Client: What chemical problem does this site pose?

Consultant: The target, a lipoprotein from Gammaproteobacteria, offers a mixed surface of strands and loops. Acidic and basic side chains lie among small nonpolar patches and exposed backbone, so a binder has to reconcile charge, shape and hydrogen bonding. Every structure and change in binding here is computed, not measured.

Client: The target sequence is: MRPLTRLVPLALLLLAGCAGPLPQPDPQMAWVELRSAPANTLLAERLDGERLSDGRYFQVTPGRHVLEVRFQYELYGGSGGGGGGFGEPVQINCYQQVVYDGFEAGRRYRLEVRPQLRRALALLSDERGEVVARSNFQTSRCPPY

Our starting design, an 82-residue minibinder, is: NRQRLYREYQQLRRQRDRLVRRLRRLRRQLRELQRRLARSGGRSQRDAVEIEQVREQIESIERRIRRVDRELSPYGPYFPAQ

A model of the two together, with the target as the first chain:
């Protein structure tokens, strides 16, 4: 019987299953927090085309950046859904970009993402709550659509 | 009236079936993510974040199923399980 062996694997699984603490914001950069309804999956996917390793936030230098999120939600079709999947929701998995050229050092922004039918609406707001950028649906990829 | 009671019971049963199907989908998704994280040796922070979000959705669905089961309980004497 090796009870110490069980403690080590369990601890490793807990750490691997936990995202860990958020890093401290760099005052030379802008911080972008993500927000969505709890039932949805929302991840920071790419910054300026480069895949992010953390997915909980964006941290960007001042100036212009392209933020891309992956947003997963269910769309219930009701009577309007497809025949084969009647009553079953469709899982939508959007890759949605937002471009903003006014990021300022030491500022916090919020990127709120919510469903808009078969597309993701992403709204970037500043600390005052003013929307400063929004998604362009022409840059959306929302499988299975 | 008896027809209204049956319709209410059927609505709860249909709701429960939908929640169970969603729970199965979420559990499959969780297993796929856990396998992906294991292939990375536990080093993918992105997969860990996604796993946490999916676990929260599973817990929410489980709570909703328990609520529906409590609402179904009074119908047991009228509509035994078939």
């Amino acid at each position: 019987m090796r009870p110490l062996t069980r403690l080590v694997p369990l601890a490793l699984l807990l750490l691997a299953g936990c995202a860990g603490p958020l890093p401290q914001p760099d005052p030379q950069m802008a911080w972008v927090e993500l927000r969505s309804a709890p039932a949805n999956t929302l991840l920071a996917e790419r910054l300026d085309g480069e895949r992010l390793s953390d997915g909980r936030y964006f941290q960007v230098t001042p100036g212009r950046h392209v933020l891309e999120v992956r947003f997963q939600y269910e769309l219930y079709g009701g009577s309007g859904g497809g025949g084969g999947g009647f009553g079953e929701p469709v899982q939508i998995n959007c890759y949605q970009q937002v471009v903003y050229d006014g990021f300022e050092a030491g500022r916090r922004y919020r990127l709120e993402v919510r469903p808009q039918l078969r597309r993701a609406l992403a709204l970037l707001s500043d600390e005052r709550g003013e929307v400063v950028a929004r998604s362009n649906f022409q840059t959306s990829r929302c499988p299975p659509y | 009236n008896r027809q209204r009671l049956y319709r209410e019971y059927q609505q709860l049963r249909r709701q429960r079936d939908r929640l169970v199907r969603r729970l199965r989908r979420l559990r499959r998704q969780l297993r796929e993510l856990q396998r992906r994280l294991a292939r990375s040796g536990g080093r993918s922070q992105r997969d860990a974040v996604e796993i946490e979000q999916v676990r929260e959705q599973i817990e929410s669905i489980e709570r909703r199923i328990r609520r529906v089961d409590r609402e179904l309980s009074p119908y047991g004497p009228y509509f035994p399980a078939q």

What happens on mutating the binder's arginine 13 to lysine, glutamine 29 to threonine and leucine 37 to methionine?

Consultant: This candidate ranks better and becomes the incumbent. Position 13 has no steady contact either way, Thr29 gives up a hydrogen bond to the target's Gln72, and Met37 only grazes the target's Ala16, where leucine rests against it. The contacts don't explain the gain.

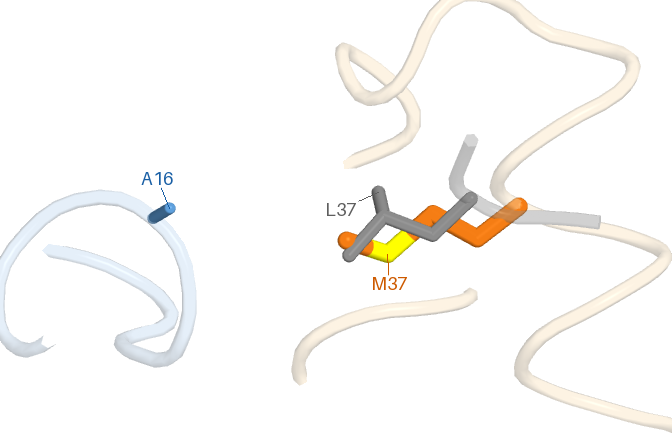
Leucine 37 to methionine near the target's Ala16, with the old side chain gray, the new one orange and target residues blue. In every panel, a dashed line is a polar contact in that particular model; the text counts only contacts that most of the models share.

Client: What about arginine 22 to histidine with glutamine 57 to asparagine?

Consultant: The modelled interaction gets weaker. His22 lies against the target's Glu74 but loses arginine's salt bridge to it and a hydrogen bond to the target's Ala39 backbone. The shorter Asn57 trades a hydrogen bond with the target's Thr41 for bonds to the Ala39 and Asn40 backbone. Either mutation could be responsible.

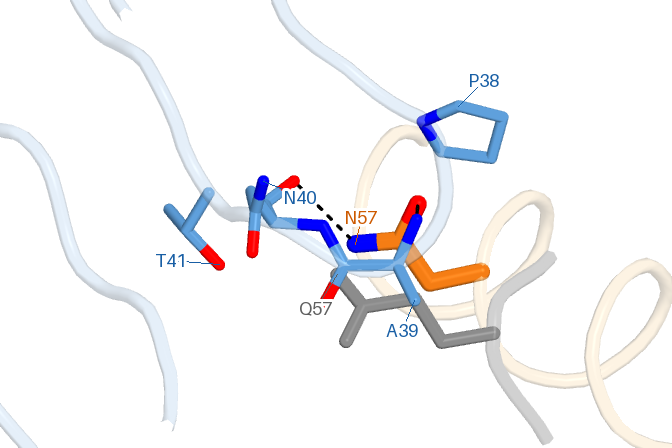
Glutamine 57 to asparagine beside target residues Ala39, Asn40 and Thr41.

Client: And arginine 22 to histidine, alanine 48 to arginine and serine 60 to valine?

Consultant: That scores above the incumbent, so all three carry forward. This time His22 also packs against the target's Tyr76 and hydrogen-bonds to it. Alanine 48 reaches only the target's Ala19, whereas arginine stretches along Gly17, Cys18 and Ala19, bonding to the Cys18 backbone. Val60 adds nonpolar contact with the target's Pro38 and Ala39, where serine has no steady partner. Broader coverage plausibly helps, though no single mutation can be credited.

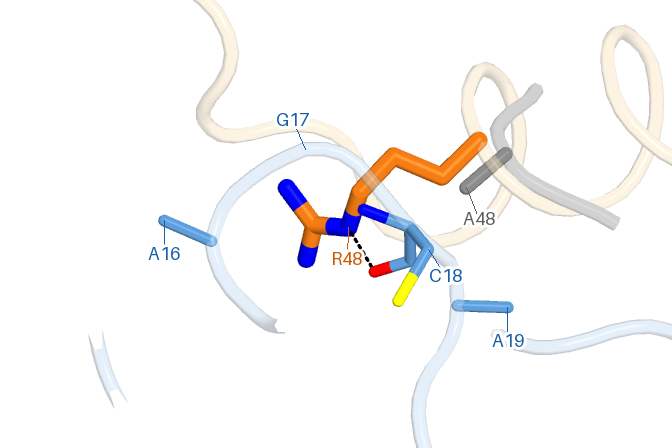
Alanine 48 to arginine alongside the target's Gly17, Cys18 and Ala19.

Client: Suppose we change arginine 18 to tryptophan, histidine 22 to arginine and glutamate 50 to phenylalanine?

Consultant: It ranks worse. Trp18 spreads from the target's Tyr76 onto Gly77 and Pro89, and Phe50 touches the target's Thr41 as well as Leu43. Arg22 recovers its salt bridge, but both it and the binder's Leu19 lose the target's Tyr76. That loss may outweigh the added aromatic packing.

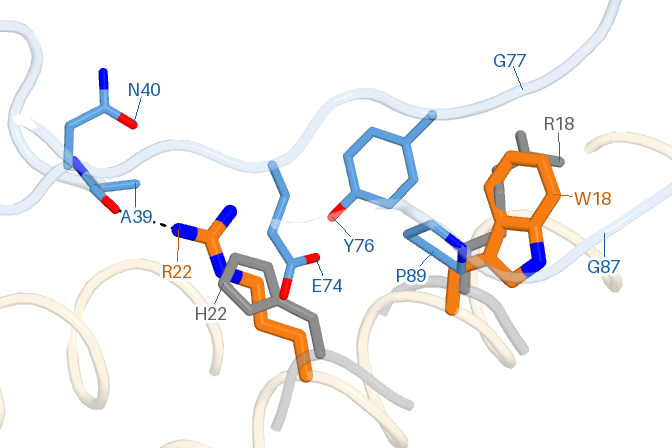
Arginine 18 to tryptophan and histidine 22 to arginine, with the target's Glu74, Tyr76, Gly77 and Pro89.

Client: How do arginine 14 to histidine and arginine 46 to phenylalanine fare?

Consultant: The candidate scores far below the incumbent, with no reliable bound arrangement. Arg14 hardly touches the target, but Arg46, in the binder's second helix, lies against the target's Leu43, forms a salt bridge with Glu45 and bonds backbone to backbone with Ser53. Phenylalanine cannot supply that charge, making it the likelier culprit.

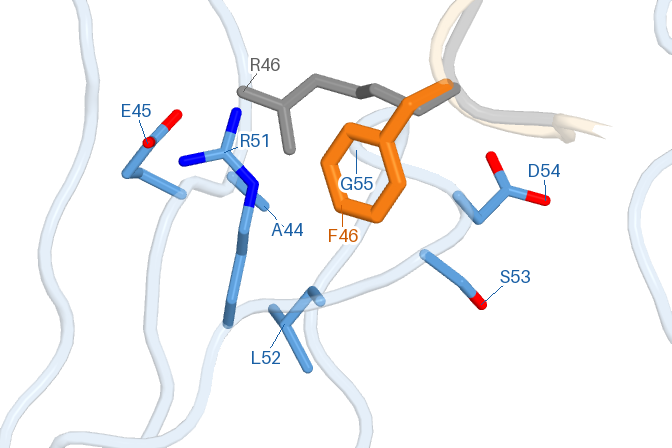
Arginine 46 to phenylalanine, laid onto the earlier design's pose, near the target's Glu45 and Ser53.

Client: Valine 49 to histidine, glutamine 53 to tyrosine and arginine 64 to glycine?

Consultant: We expect a much weaker binder, and its placement is uncertain. In the incumbent, Val49 sits against the target's Asp54 and Arg56, while Gln53 hydrogen-bonds to the target's Leu42 backbone. Rings may crowd those spots. Arg64 is peripheral, but glycine could destabilize the helix.

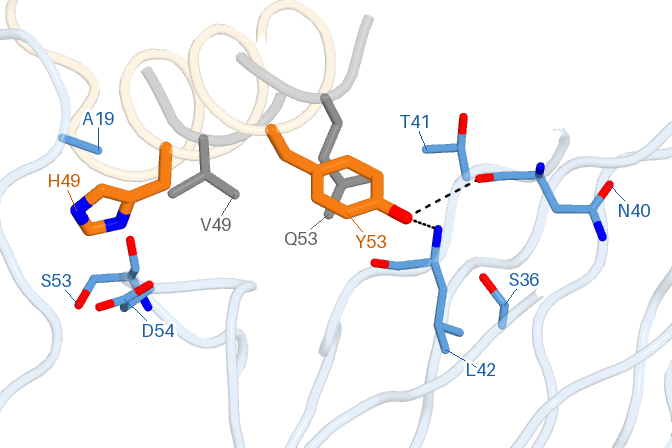
Glutamine 53 to tyrosine and valine 49 to histidine, with the target's Thr41, Leu42 and Asp54.

Client: What comes of arginine 14 to tyrosine plus histidine 22 to glutamine?

Consultant: The modelled interaction weakens. Tyr14 finds the target's Phe86, but Gln22 keeps only the target's Glu74, and the binder's Leu19 also leaves the target's Tyr76. As with the return to arginine, this suggests histidine's ring helps hold that tyrosine.

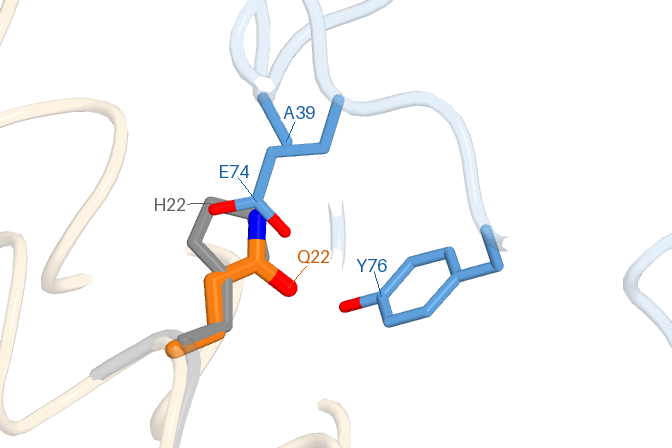
Histidine 22 to glutamine near the target's Glu74 and Tyr76, with the old binder laid onto the new pose.

Client: Consider arginine 14 to glutamine, arginine 46 to tryptophan and valine 60 to tryptophan.

Consultant: That ranks far worse, and no dependable complex emerges. Position 14 has little contact to lose, but Trp46 cannot pair with the target's Glu45, and Trp60 may be too large for valine's place against the target's Pro38 and Ala39.

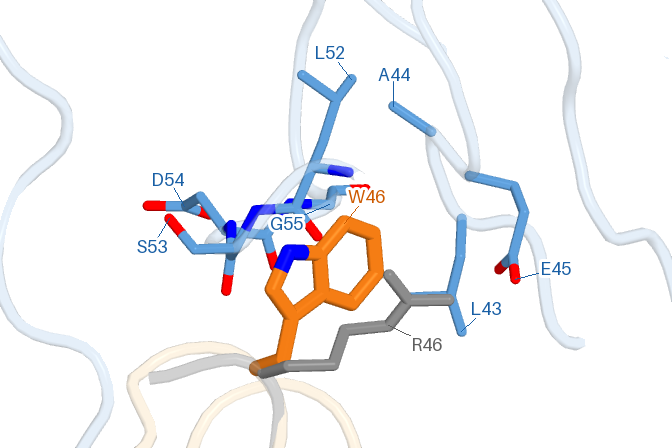
Arginine 46 to tryptophan, laid onto the earlier design's pose, near the target's Leu43 and Glu45.

Client: How about arginine 25 to lysine, glutamine 57 to asparagine and isoleucine 61 to valine?

Consultant: It scores below the incumbent. Lys25 bonds to the target's Pro89 backbone but lacks arginine's salt bridge with Glu74, so equal charge need not mean equal contacts. Asn57 again forgoes the target's Thr41, and the smaller Val61 scarcely reaches the target's Ala39. The binder's Leu19 and His22 also lose the target's Tyr76.

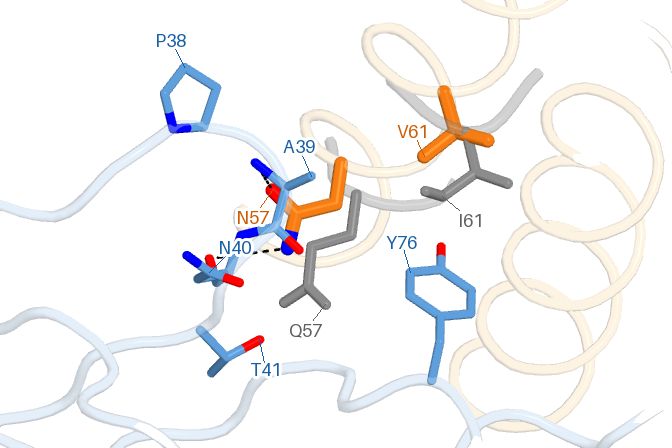
Glutamine 57 to asparagine and isoleucine 61 to valine, by the target's Ala39, Asn40 and Thr41.

Client: And leucine 19 to histidine with glutamate 50 to lysine?

Consultant: The modelled interaction gets much weaker, and the binder docks differently. His19 leaves the target's Tyr76 and just brushes Leu117, while Lys50 moves from the target's Leu43 to Tyr76. In the starting design Glu50 pairs with the target's Arg70, so a positive charge may be unwelcome in its original place.

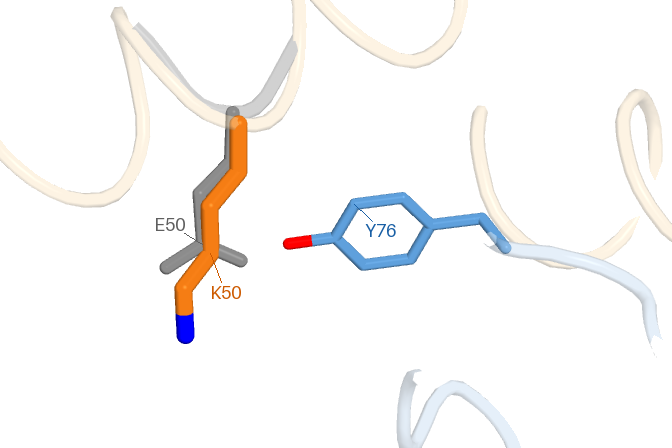
Glutamate 50 to lysine by the target's Tyr76, with the old binder laid onto the new pose.

Client: What do arginine 46 to threonine, glutamine 57 to serine and arginine 64 to tryptophan do?

Consultant: The candidate ranks far worse, without a convincing pose. Threonine lacks the charge and reach for the target's Glu45, and serine may be too short for glutamine's bonds to the target's Asn40 and Thr41. Trp64 adds bulk at the rim. Their effects can't be separated.

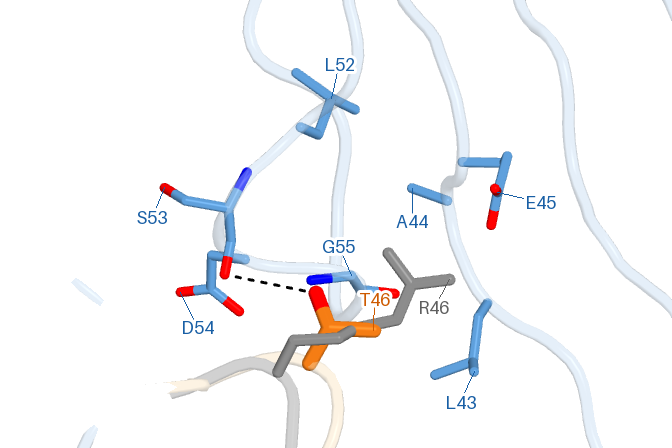
Arginine 46 to threonine near the target's Leu43, Glu45 and Ser53.

Client: Arginine 46 to valine together with glutamate 52 to lysine?

Consultant: This is expected to be a far weaker binder, again with no trustworthy placement. Lysine reverses the charge of a residue that lies on the target's Cys18 and Ala19 and bonds to the Ala19 backbone. Large or small, these replacements for Arg46 all remove its salt bridge, a plausible shared cause, though none comes alone.

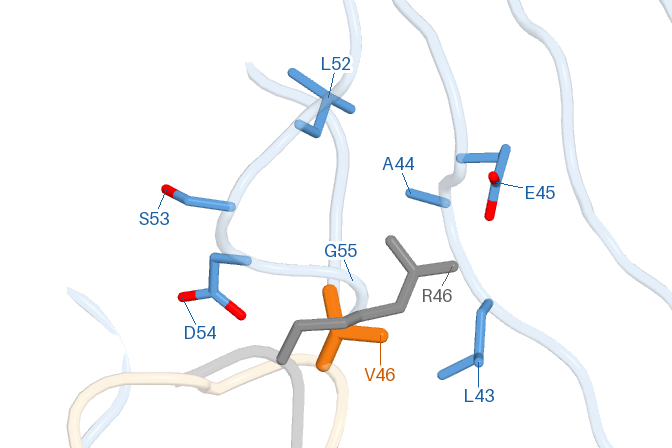
Arginine 46 to valine beside the target's Ala44, Glu45 and Leu52.

Client: What if arginine 14 goes to leucine, arginine 48 to aspartate and glutamate 52 to valine?

Consultant: It scores far below the incumbent. Leu14 finds no steady partner. The short Asp48 barely reaches the target's Cys18 and Ala19, and Val52 touches only Cys18. Both backbone hydrogen bonds to that stretch disappear, suggesting it suits long polar side chains.

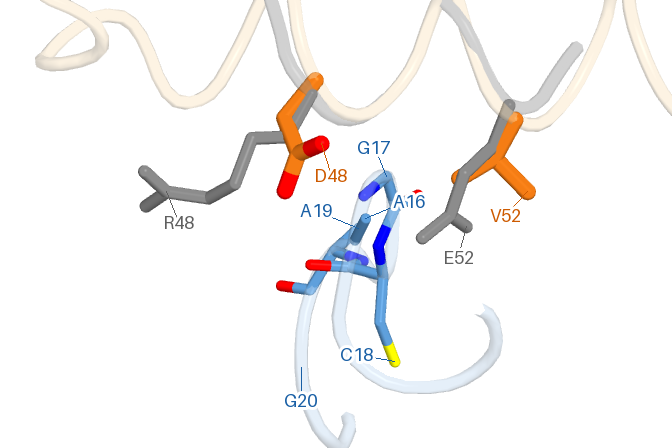
Arginine 48 to aspartate and glutamate 52 to valine, facing the target's Cys18 and Ala19.

Client: And arginine 14 to lysine, arginine 48 to glutamine and glutamine 53 to alanine?

Consultant: The modelled interaction is much weaker, with no clear docking position. Lys14 is a mild change at the edge. Gln48 has less reach toward the target's Cys18, and alanine's methyl group cannot hydrogen-bond to the target's Leu42. Like tyrosine, it removes an amide that may matter there.

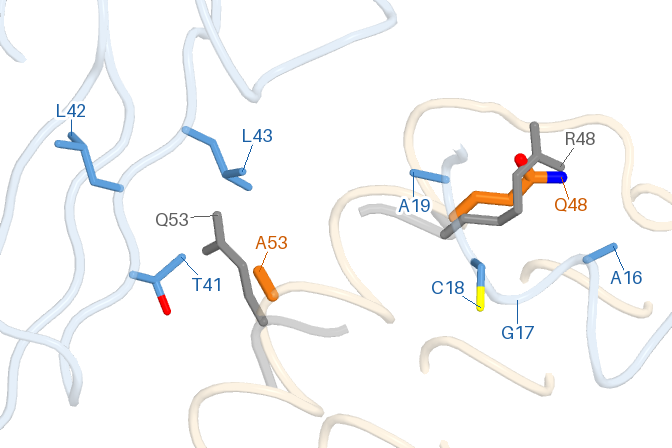
Arginine 48 to glutamine and glutamine 53 to alanine, with the target's Cys18, Leu42 and Leu43.

Client: How does leucine 19 to phenylalanine with glutamate 50 to aspartate compare?

Consultant: It ranks far worse, and the pose is unresolved. Both mutations preserve chemical character but alter size. Phenylalanine may fit poorly against the target's Tyr76, or aspartate may fall short of the target's Leu43.

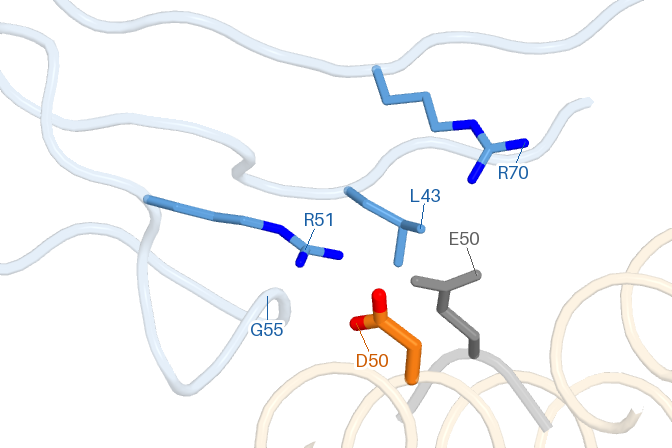
Glutamate 50 to aspartate near the target's Leu43 and Arg70.

Client: What about arginine 18 to glutamine and glutamine 57 to asparagine?

Consultant: This candidate scores above the incumbent and replaces it. Gln18 keeps the target's Tyr76 and adds packing and a backbone hydrogen bond at Gly77, a bond tryptophan doesn't make. Asn57 again bonds to the target's Ala39 and Asn40 backbone while losing Thr41. Since Asn57 also appears in two candidates that rank worse, Gln18 is the likelier contributor, though it isn't isolated.

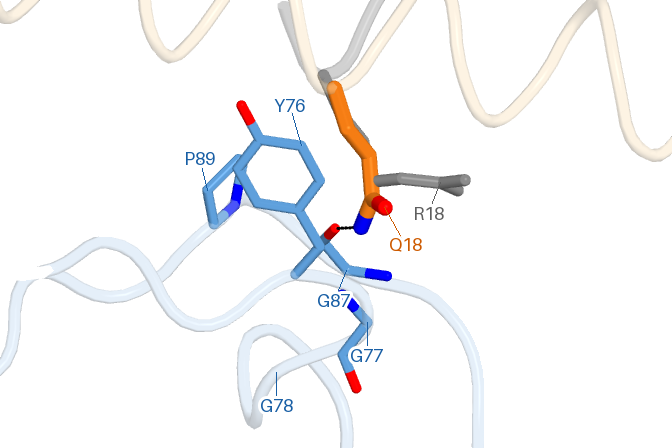
Arginine 18 to glutamine beside the target's Tyr76 and Gly77.

Client: Which design comes out best overall?

Consultant: That one. It ranks far better than the start, with a confidently predicted interface, and carries Lys13, Gln18, His22, Thr29, Met37, Arg48, Asn57 and Val60. Its sequence is: NRQRLYREYQQLKRQRDQLVRHLRRLRRTLRELQRRMARSGGRSQRDRVEIEQVRENIEVIERRIRRVDRELSPYGPYFPAQ

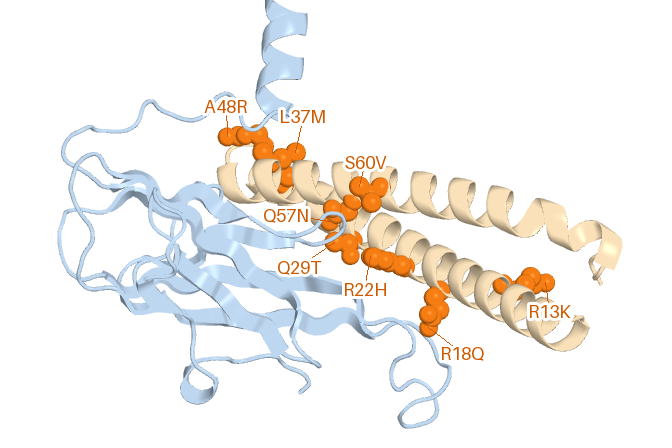
The final complex, with the target pale blue, the binder pale orange and side chains that differ from the start as orange spheres.

Client: So what does this target want from a binder?

Consultant: On the binder's first helix, the predictions favor Gln18, Leu19 and His22 around the target's Tyr76, with Arg25 pairing with the target's Glu74. On the second, they favor Arg46 against the target's Glu45, Glu50 between the target's Leu43 and Arg70, and long polar residues at 48 and 52 along the target's Cys18 and Ala19. Amides at 53 and 57 suit exposed backbone, and compact valines suit 49 and 60.

Because the mutations come in groups, these preferences are inferences. They argue against removing Arg46, reversing the charge at 48, 50 or 52, putting rings at 49, 53 or 60, and giving up the target's Tyr76 for packing elsewhere.